# Antibody Fv variants against a Pseudonocardia ACT domain-containing protein

Target, an ACT domain-containing protein from Pseudonocardia: MTAALLPAPTAPDVPEMPDHMSVTVAVTGGLDGVQRVVTLLRGRGYPVRGLTADLADDDTGALGVRLPLTAEEAELLVARLHRLPAVLHATVG

Starting Fv: VH: QVQLVQSGAEVKKPGASVKVSCKAFGYTFTDDFIHWVRQAPGQGLEWVGWIQPENGDTNYAQKFQGRVTMTRDTSISTAYMELSRLRSDDTAVYYCARGKYFDGFFSIWGQGTMVTVSS VL: DIQMTQSPSSVSASVGDRVTIACRASESVDNEVNWYQQRPGKAPQLLIYAASFLRSGVPSRFSGSGSGTDFTLTINSLQPEDFATYYCQQDYRWPSTFGGGTKLEIK

Computed backbone of the complex, before any changes:
């Protein structure tokens, strides 16, 4: 951005010293499983700061999600992820 | 230290409007949604709507569509709810409440503002 | 809109009793039901979120359970300070809706 006169807004939900949590998600259905996880994250407005996916193309995949949540908020996210049919397991870490 | 402080009680006549304020303390006002919930005397809780302070987006329950306007002033960390064409069944305590963007439960509530509509 | 039906509307119980309050959603809300306590003249306070998660600072005698359409709040070993009205709420879909409340009276 060359427009130094326009300050970027700060992310409103990220603490100044964010306690970034990593959540690891194993999915079935390859890219379809990934899409279902991303749909949940986007639909609820989770403040995702990093997202990685490794697709084995053998009907499984692994996602890493990095975001500024408290431990309690991360546990609720994991519980919500486990309710998705495409999610084999999810854990903080 | 996190709290929501609302404006004082109001007495209004039918047909008038009321504007209730809700000032946020102890957190970044634009981080969370502000919800409005009302409670008629001796009755249960009724969700009125929410405002997203960052951008001003709103969502109103259909019952209030056309009569309610929710606004905010981010420079003073304050949300507002205005209800027009008041009638006697609008008599209620009006609460503001804070919820995270990704959750719709209300962990912090204002103290409530009694709005009485009578002749 | 999703209707939340709460039962009973009131209950009288003694200190030390176990009280269970039911809440039924008109359609599945997964686990997205929250419970509030409201004392007379005060704002509601969150007790339980996402069906079974206890808010920090809430005594462990409170618990929640259920999924889909049927949910319960349980108070084990009722205390005098638990005299209040209890509301369930779904936050699965807008508009968010509340149950009609259950008034808990201490004998």
């Amino acid at each position: 951005m060359t427009a130094a006169l326009l300050p970027a807004p700060t992310a409103p939900d990220v603490p100044e010293m964010p306690d970034h949590m990593s959540v690891t998600v194993a999915v079935t259905g390859g890219l379809d499983g990934v899409q279902r996880v991303v749909t949940l994250l986007r639909g609820r407005g989770y403040p995702v700061r990093g997202l990685t996916a490794d697709l084995a193309d053998d009907d499984t995949g692994a996602l890493g999600v990095r975001l500024p949540l408290t431990a309690e908020e991360a546990e609720l996210l994991v519980a919500r992820l486990h309710r998705l049919p495409a999610v084999l397991h999810a854990t903080v870490g | 230290q996190v709290q929501l402080v609302q404006s004082g009680a109001e007495v209004k006549k039918p047909g008038a409007s009321v504007k209730v304020s809700c000032k946020a303390f102890g957190y970044t006002f634009t981080d969370d949604f502000i919800h409005w919930v009302r409670q008629a005397p001796g009755q249960g809780l009724e969700w009125v709507g929410w405002i997203q302070p960052e951008n001003g987006d709103t969502n109103y329950a259909q019952k209030f569509q056309g009569r309610v306007t929710m606004t905010r002033d981010t420079s003073i960390s304050t949300a507002y709810m205005e209800l027009s064409r008041l009638r006697s069944d609008d008599t209620a305590v009006y609460y503001c409440a804070r919820g995270k963007y990704f959750d719709g439960f209300f962990s912090i509530w204002g103290q409530g503002t009694m709005v009485t509509v009578s002749s | 809109d999703i209707q939340m039906t709460q039962s009973p509307s009131s209950v009288s119980a003694s200190v030390g009793d176990r009280v269970t309050i039911a809440c039924r959603a008109s359609e599945s809300v997964d686990n997205e039901v929250n419970w509030y306590q409201q004392r007379p003249g005060k704002a509601p306070q969150l007790l339980i979120y996402a069906a079974s998660f206890l808010r920090s600072g809430v005594p462990s005698r409170f618990s929640g359970s259920g999924s889909g359409t049927d949910f319960t709040l349980t108070i084990n070993s009722l205390q005098p300070e638990d005299f209040a009205t209890y509301y369930c709420q779904q936050d699965y879909r807008w508009p968010s809706t509340f149950g009609g409340g259950t008034k808990l009276e201490i004998k």

The site combines target helix residues (Arg42 to Arg44, and a face running from Glu72 to Arg83) with loop residues (Gly45 to Pro47, Pro68 and Leu69). It mixes charged and nonpolar side chains. The starting Fv meets it with CDR-H3, CDR-L1, CDR-L2 and a VL framework residue. Numbering is sequential along each chain.

All structures and effects on binding here are computed predictions, presumably reasonable but not measured. Each trial edits the baseline, the best design so far, and is compared with it.

## Trial 1: VH Asp32Ser

The edit is VH Asp32Ser, and the predicted verdict is strongly destabilizing for binding. This CDR-H1 aspartate has no consistent contact with the target, yet with serine the Fv cannot be placed reliably. The contacts do not explain the loss, although a role in holding the binding loops in shape is possible. The baseline stays.

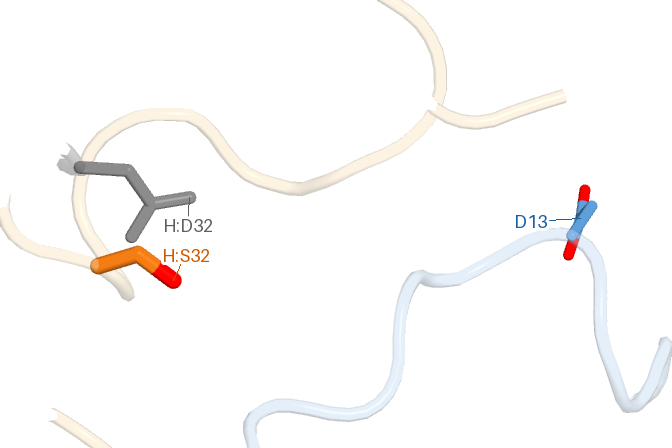
VH Asp32Ser, with the old side chain in gray, the new one in orange and target Asp13 in blue. The close-ups each come from a single predicted structure, whose polar contacts are dashed; the text goes by what most predictions agree on, which may be fewer bonds.

## Trial 2: VH Lys100Arg

For binding to the target, VH Lys100Arg is predicted to be beneficial. The lysine, in CDR-H3, only grazes target Glu73. Arginine lies against that glutamate and forms a salt bridge with it, and the Fv shifts on the site. Its longer reach and broad guanidinium group probably suit the carboxylate better. The edit is carried forward.

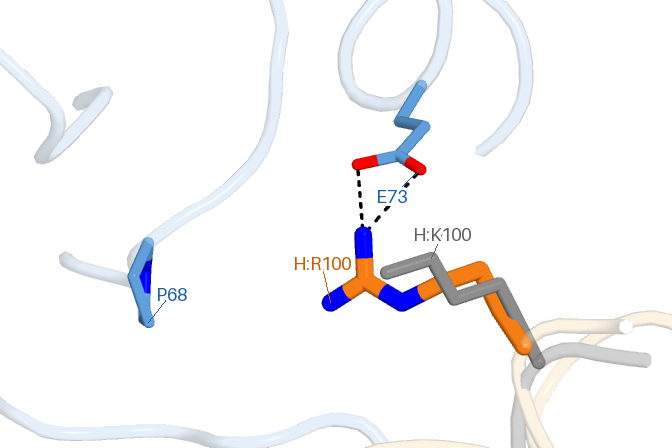
VH Lys100Arg with target Pro68 and Glu73.

## Trial 3: VH Phe102Tyr

VH Phe102Tyr is expected to disfavor complex formation. This CDR-H3 phenylalanine rests against target Arg44, Tyr46, Pro47, Leu69 and Glu73, and its backbone hydrogen bonds to that arginine. Tyrosine keeps all of this and adds a hydrogen bond to target Glu73. The extra bond may not repay the cost of stripping water from the hydroxyl. The baseline keeps phenylalanine.

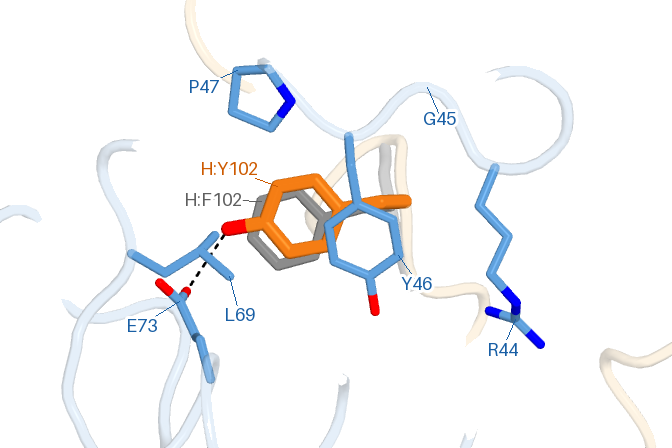
VH Phe102Tyr with target Arg44 to Pro47, Leu69 and Glu73, the old binder overlaid on the new pose.

## Trial 4: VH Tyr101Phe

For VH Tyr101Phe, the computed verdict is roughly neutral for binding. The CDR-H3 tyrosine sits against target Gly45, whereas phenylalanine only brushes target Arg44 and Gly45. In this setting the hydroxyl appears to contribute little overall. The edit is not adopted.

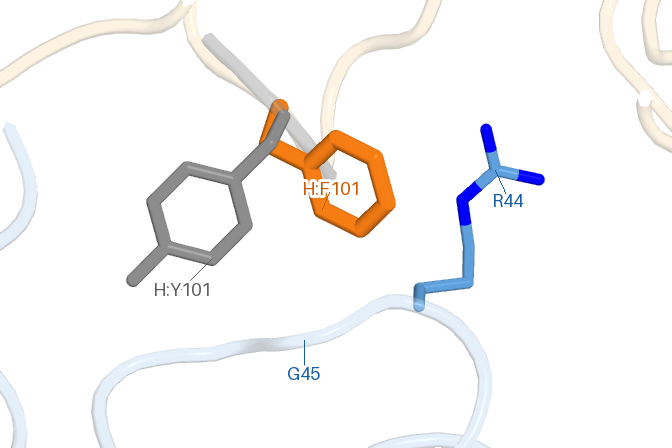
VH Tyr101Phe with target Arg44 and Gly45.

## Trial 5: VL Phe53Tyr

For modelled binding, VL Phe53Tyr is very harmful. The CDR-L2 phenylalanine covers target Leu76 and Ala79, a nonpolar patch on the helix. The tyrosine variant has no dependable bound arrangement, so its contacts are unknown. A polar hydroxyl may be hard to accommodate against this patch. The baseline is unchanged.

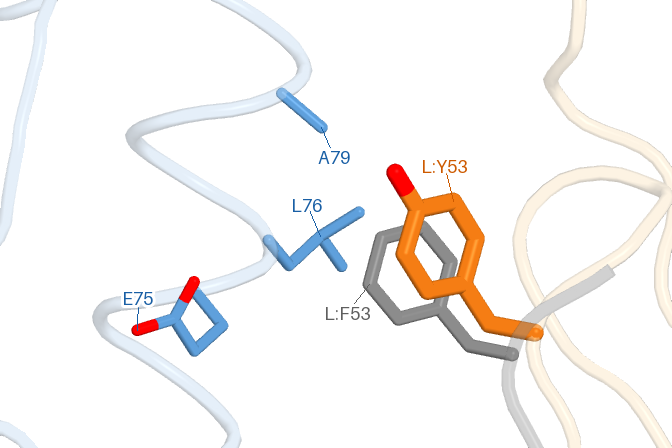
VL Phe53Tyr with target Glu75, Leu76 and Ala79.

## Trial 6: VH Asp103Tyr

VH Asp103Tyr is predicted to strongly disfavor complex formation. The aspartate, in CDR-H3, forms a salt bridge with target Arg80, and with tyrosine the position of the Fv becomes uncertain. Replacing a small anion with a bulky neutral ring presumably removes an important charge pairing. Aspartate stays.

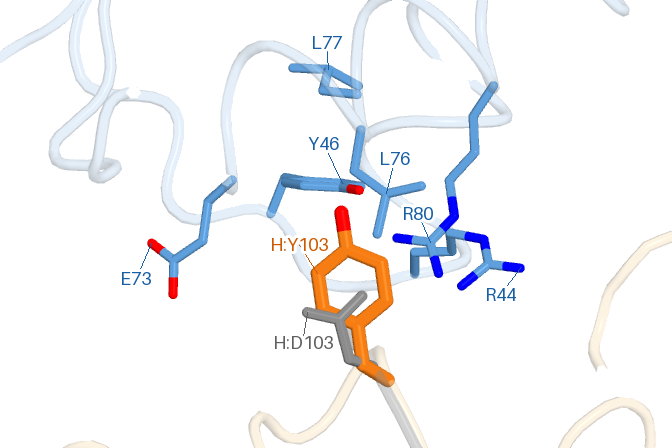
VH Asp103Tyr, overlaid on the earlier design's pose, with target residues including Arg44, Leu76 and Arg80.

## Trial 7: VH Phe102Ser

The edit VH Phe102Ser is computed to be destabilizing for binding. Serine hydrogen bonds to the backbone of target Arg44 and Gly45 but gives up the ring's broad packing. Neighboring VH Tyr101 now reaches target Pro47 and Leu69 and hydrogen bonds to the backbone of target Pro68, which seems to compensate only in part. The edit is dropped.

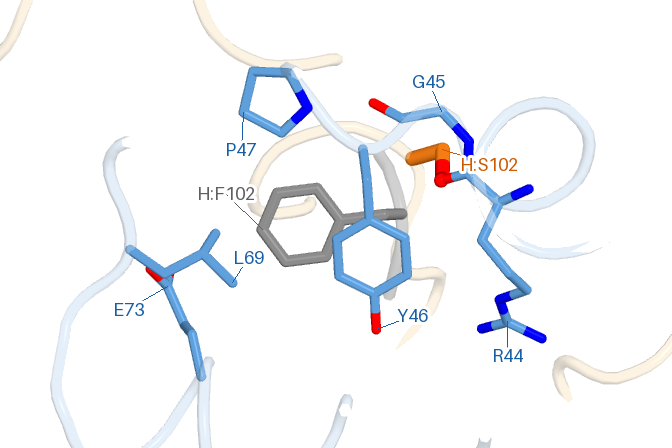
VH Phe102Ser with target Arg44 to Pro47, Leu69 and Glu73.

## Trial 8: VH Tyr101Asp

For binding to the target, VH Tyr101Asp is expected to be very harmful. Tyrosine lies against target Gly45, while aspartate yields no trustworthy model of the complex. Since phenylalanine is tolerated here, the cause may be the missing ring or a new negative charge in the vicinity of target Glu73. The baseline stands.

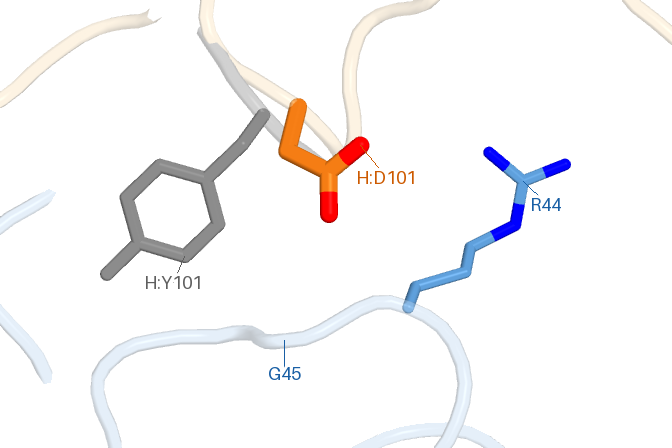
VH Tyr101Asp, overlaid on the earlier design's pose, with target Arg44 and Gly45.

## Trial 9: VL Asn31Ile

VL Asn31Ile is predicted to strongly favor complex formation. The CDR-L1 asparagine leans on target Arg83. Isoleucine keeps that contact and also reaches target Ala79 as the Fv resettles. A branched hydrocarbon plausibly matches the alanine methyl group and the aliphatic stem of the arginine better than a polar amide does. The edit joins VH Arg100 in the baseline.

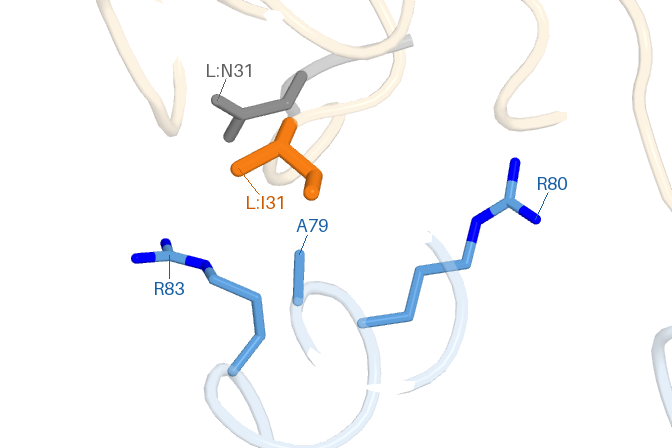
VL Asn31Ile with target Ala79, Arg80 and Arg83.

## Trial 10: VH Asp103Phe

For VH Asp103Phe, the predicted verdict is strongly destabilizing for binding. The salt bridge to target Arg80 gives way to glancing contact with target Arg44 and Arg80. The Fv moves, VH Phe102 loses its hold on target Arg44, and VH Phe105 leaves target Leu76.

VH Tyr101 gains packing against target Pro47, and VL Asp91 a backbone hydrogen bond to target Arg44, but these apparently cannot make up the loss. The edit is not kept.

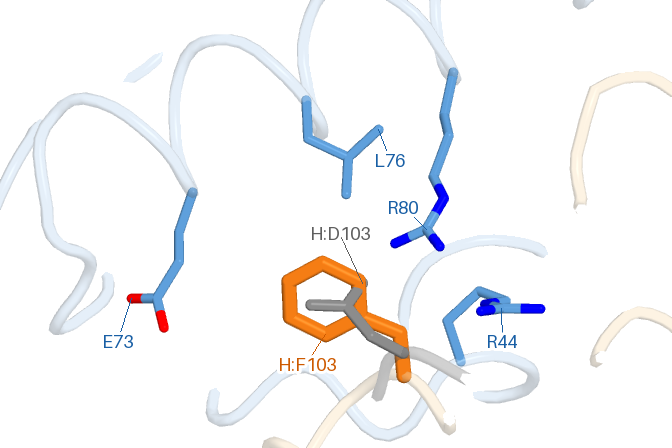
VH Asp103Phe with target Arg44, Glu73, Leu76 and Arg80.

## Trial 11: VH Tyr101Phe

On the present baseline, VH Tyr101Phe is beneficial for predicted binding. Where tyrosine meets only target Gly45, phenylalanine spreads across target Gly45, Tyr46, Pro47, Leu69 and Glu73 in an altered pose. VH Phe102 cedes target Tyr46 and Pro47 and gains target Gly45, and its hydrogen bond with target Arg44 now runs backbone to backbone. VH Asp103 adds a salt bridge to target Arg44.

Without a hydroxyl, the ring is probably easier to bury. The only sequence difference from trial 4 is VL Ile31, so the benefit appears to depend on that residue. The edit enters the baseline.

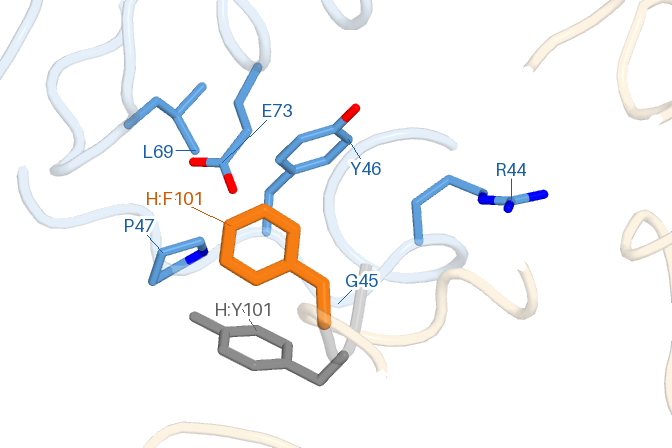
VH Tyr101Phe with target Arg44 to Pro47, Leu69 and Glu73, the old binder overlaid on the new pose.

## Trial 12: VH Asp103Trp

VH Asp103Trp is expected to strongly disfavor complex formation. The salt bridges to target Arg44 and Arg80 disappear. Tryptophan instead hydrogen bonds to the backbone of target Arg44 and lies against target Tyr46, Glu73 and Leu76. VH Arg100 gains packing with target Glu73, but VH Phe101 loses target Gly45, Tyr46 and Glu73. The indole seems both to forfeit the charge pairing and to displace a useful ring. Aspartate is retained.

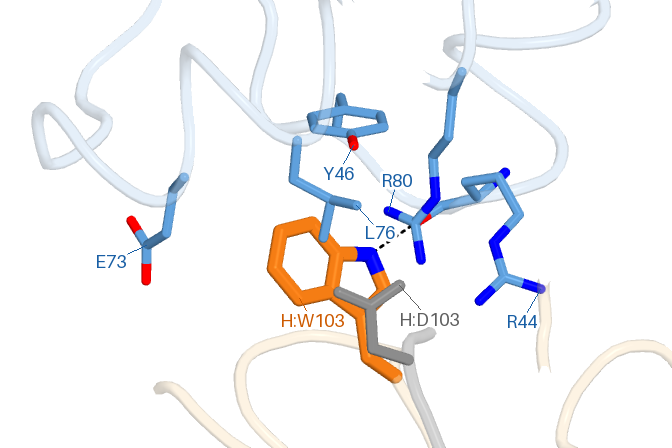
VH Asp103Trp with target Arg44, Tyr46, Glu73, Leu76 and Arg80.

## Trial 13: VL Glu32Lys

The edit is VL Glu32Lys, and the computed verdict is strongly destabilizing for binding. This CDR-L1 glutamate forms salt bridges with target Arg44 and Arg80. With lysine, no reliable binding mode emerges, probably because a positive charge now faces those arginines. The baseline keeps glutamate.

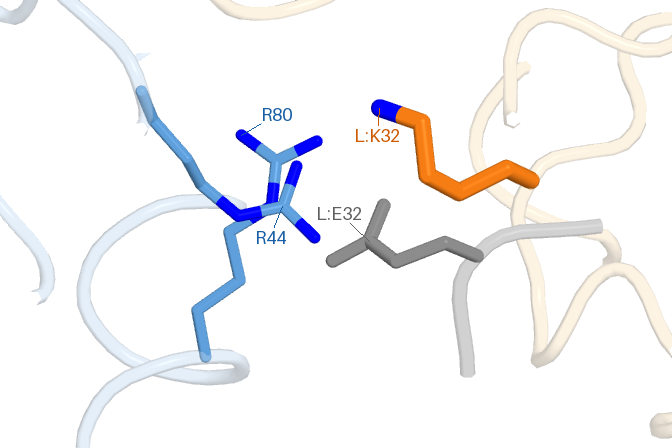
VL Glu32Lys with target Arg44 and Arg80.

## Trial 14: VH Arg100Tyr

For binding to the target, VH Arg100Tyr is predicted to be very harmful. Arginine pairs with target Glu73, whereas the tyrosine variant cannot be positioned with confidence. A neutral ring cannot form that salt bridge, and the lysine comparison suggests that reach and shape matter along with charge. Arginine stays.

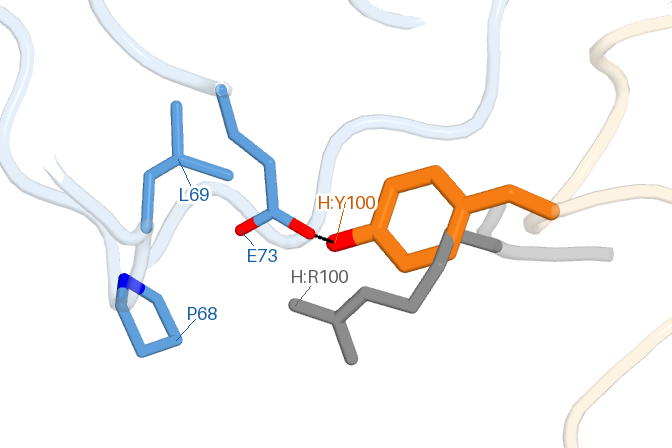
VH Arg100Tyr with target Pro68, Leu69 and Glu73.

## Trial 15: VL Asp30Tyr

As modelled, VL Asp30Tyr strongly disfavors complex formation. The CDR-L1 aspartate rests against target Arg83 and forms a salt bridge with it, while tyrosine makes no lasting contact. Elsewhere, VH Phe102 picks up target Tyr46, Pro47 and Leu69, VH Phe101 loses target Leu69 and Glu73, and VH Asp103 loses its bridge to target Arg44. The CDR-L1 charge pair may therefore help orient the whole Fv. The edit is dropped.

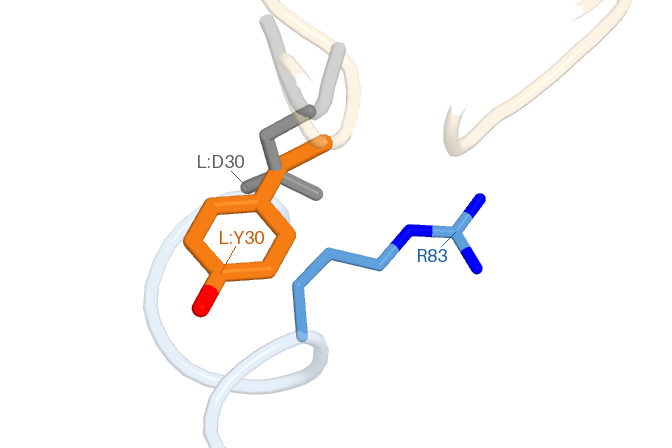
VL Asp30Tyr with target Arg83.

## Trial 16: VH Asp32Ser

For VH Asp32Ser on the present baseline, the predicted verdict is strongly destabilizing for binding. Neither residue contacts the target consistently, yet the pose changes. VH Phe101 loses target Tyr46, Pro47 and Leu69, while VH Phe102 takes up the first two and gains a backbone hydrogen bond to target Arg44. Together with trial 1, this suggests that the aspartate supports CDR-H3 indirectly, though the contacts do not show how. The baseline stands.

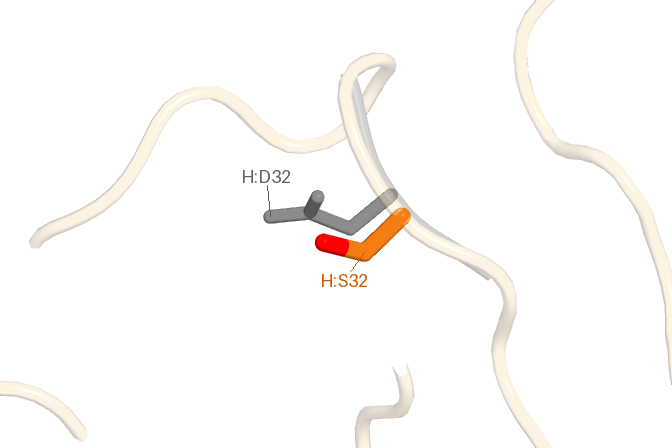
VH Asp32Ser, the old binder overlaid on the new pose, with no target residue near enough to draw.

## The best design

The best design overall is the Fv from trial 11: VH: QVQLVQSGAEVKKPGASVKVSCKAFGYTFTDDFIHWVRQAPGQGLEWVGWIQPENGDTNYAQKFQGRVTMTRDTSISTAYMELSRLRSDDTAVYYCARGRFFDGFFSIWGQGTMVTVSS VL: DIQMTQSPSSVSASVGDRVTIACRASESVDIEVNWYQQRPGKAPQLLIYAASFLRSGVPSRFSGSGSGTDFTLTINSLQPEDFATYYCQQDYRWPSTFGGGTKLEIK

It carries VH Lys100Arg, VH Tyr101Phe and VL Asn31Ile. Its predicted binding is far better than that of the starting Fv, and its interface is modelled with confidence.

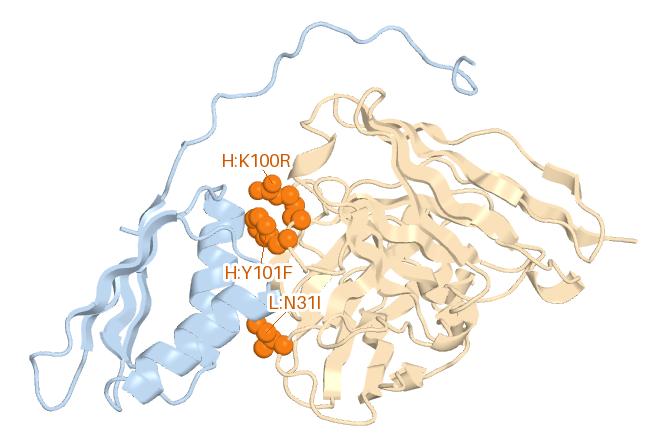
The whole final complex, with the target in pale blue, the binder in pale orange and the side chains that differ from the start as orange spheres.

## What this target wants from a binder

The predictions favor matched charges. Acidic VH Asp103 and VL Glu32 pair with target Arg44 and Arg80, VL Asp30 with target Arg83, and VL Asp91 (never varied) with target Arg44. Opposite target Glu73, arginine at VH 100 does better than lysine or tyrosine.

They also favor nonpolar side chains on two patches. VH Phe101 and Phe102 together cover target Arg44 to Pro47 and Leu69. Along the helix, VL Phe53 covers target Glu75, Leu76 and Ala79, and VL Ile31 lies against target Arg83. VH Phe105 and VL Tyr49 also meet target Leu76, though no trial tests them.

The predictions argue against trading the interface acids for aromatics or a positive charge, against small polar residues at VH 101 and 102, and against tyrosine at VH 102 or VL 53. At VH 101, they prefer phenylalanine to tyrosine once VL Ile31 is present. They also favor keeping VH Asp32, even though it has no steady contact with the target.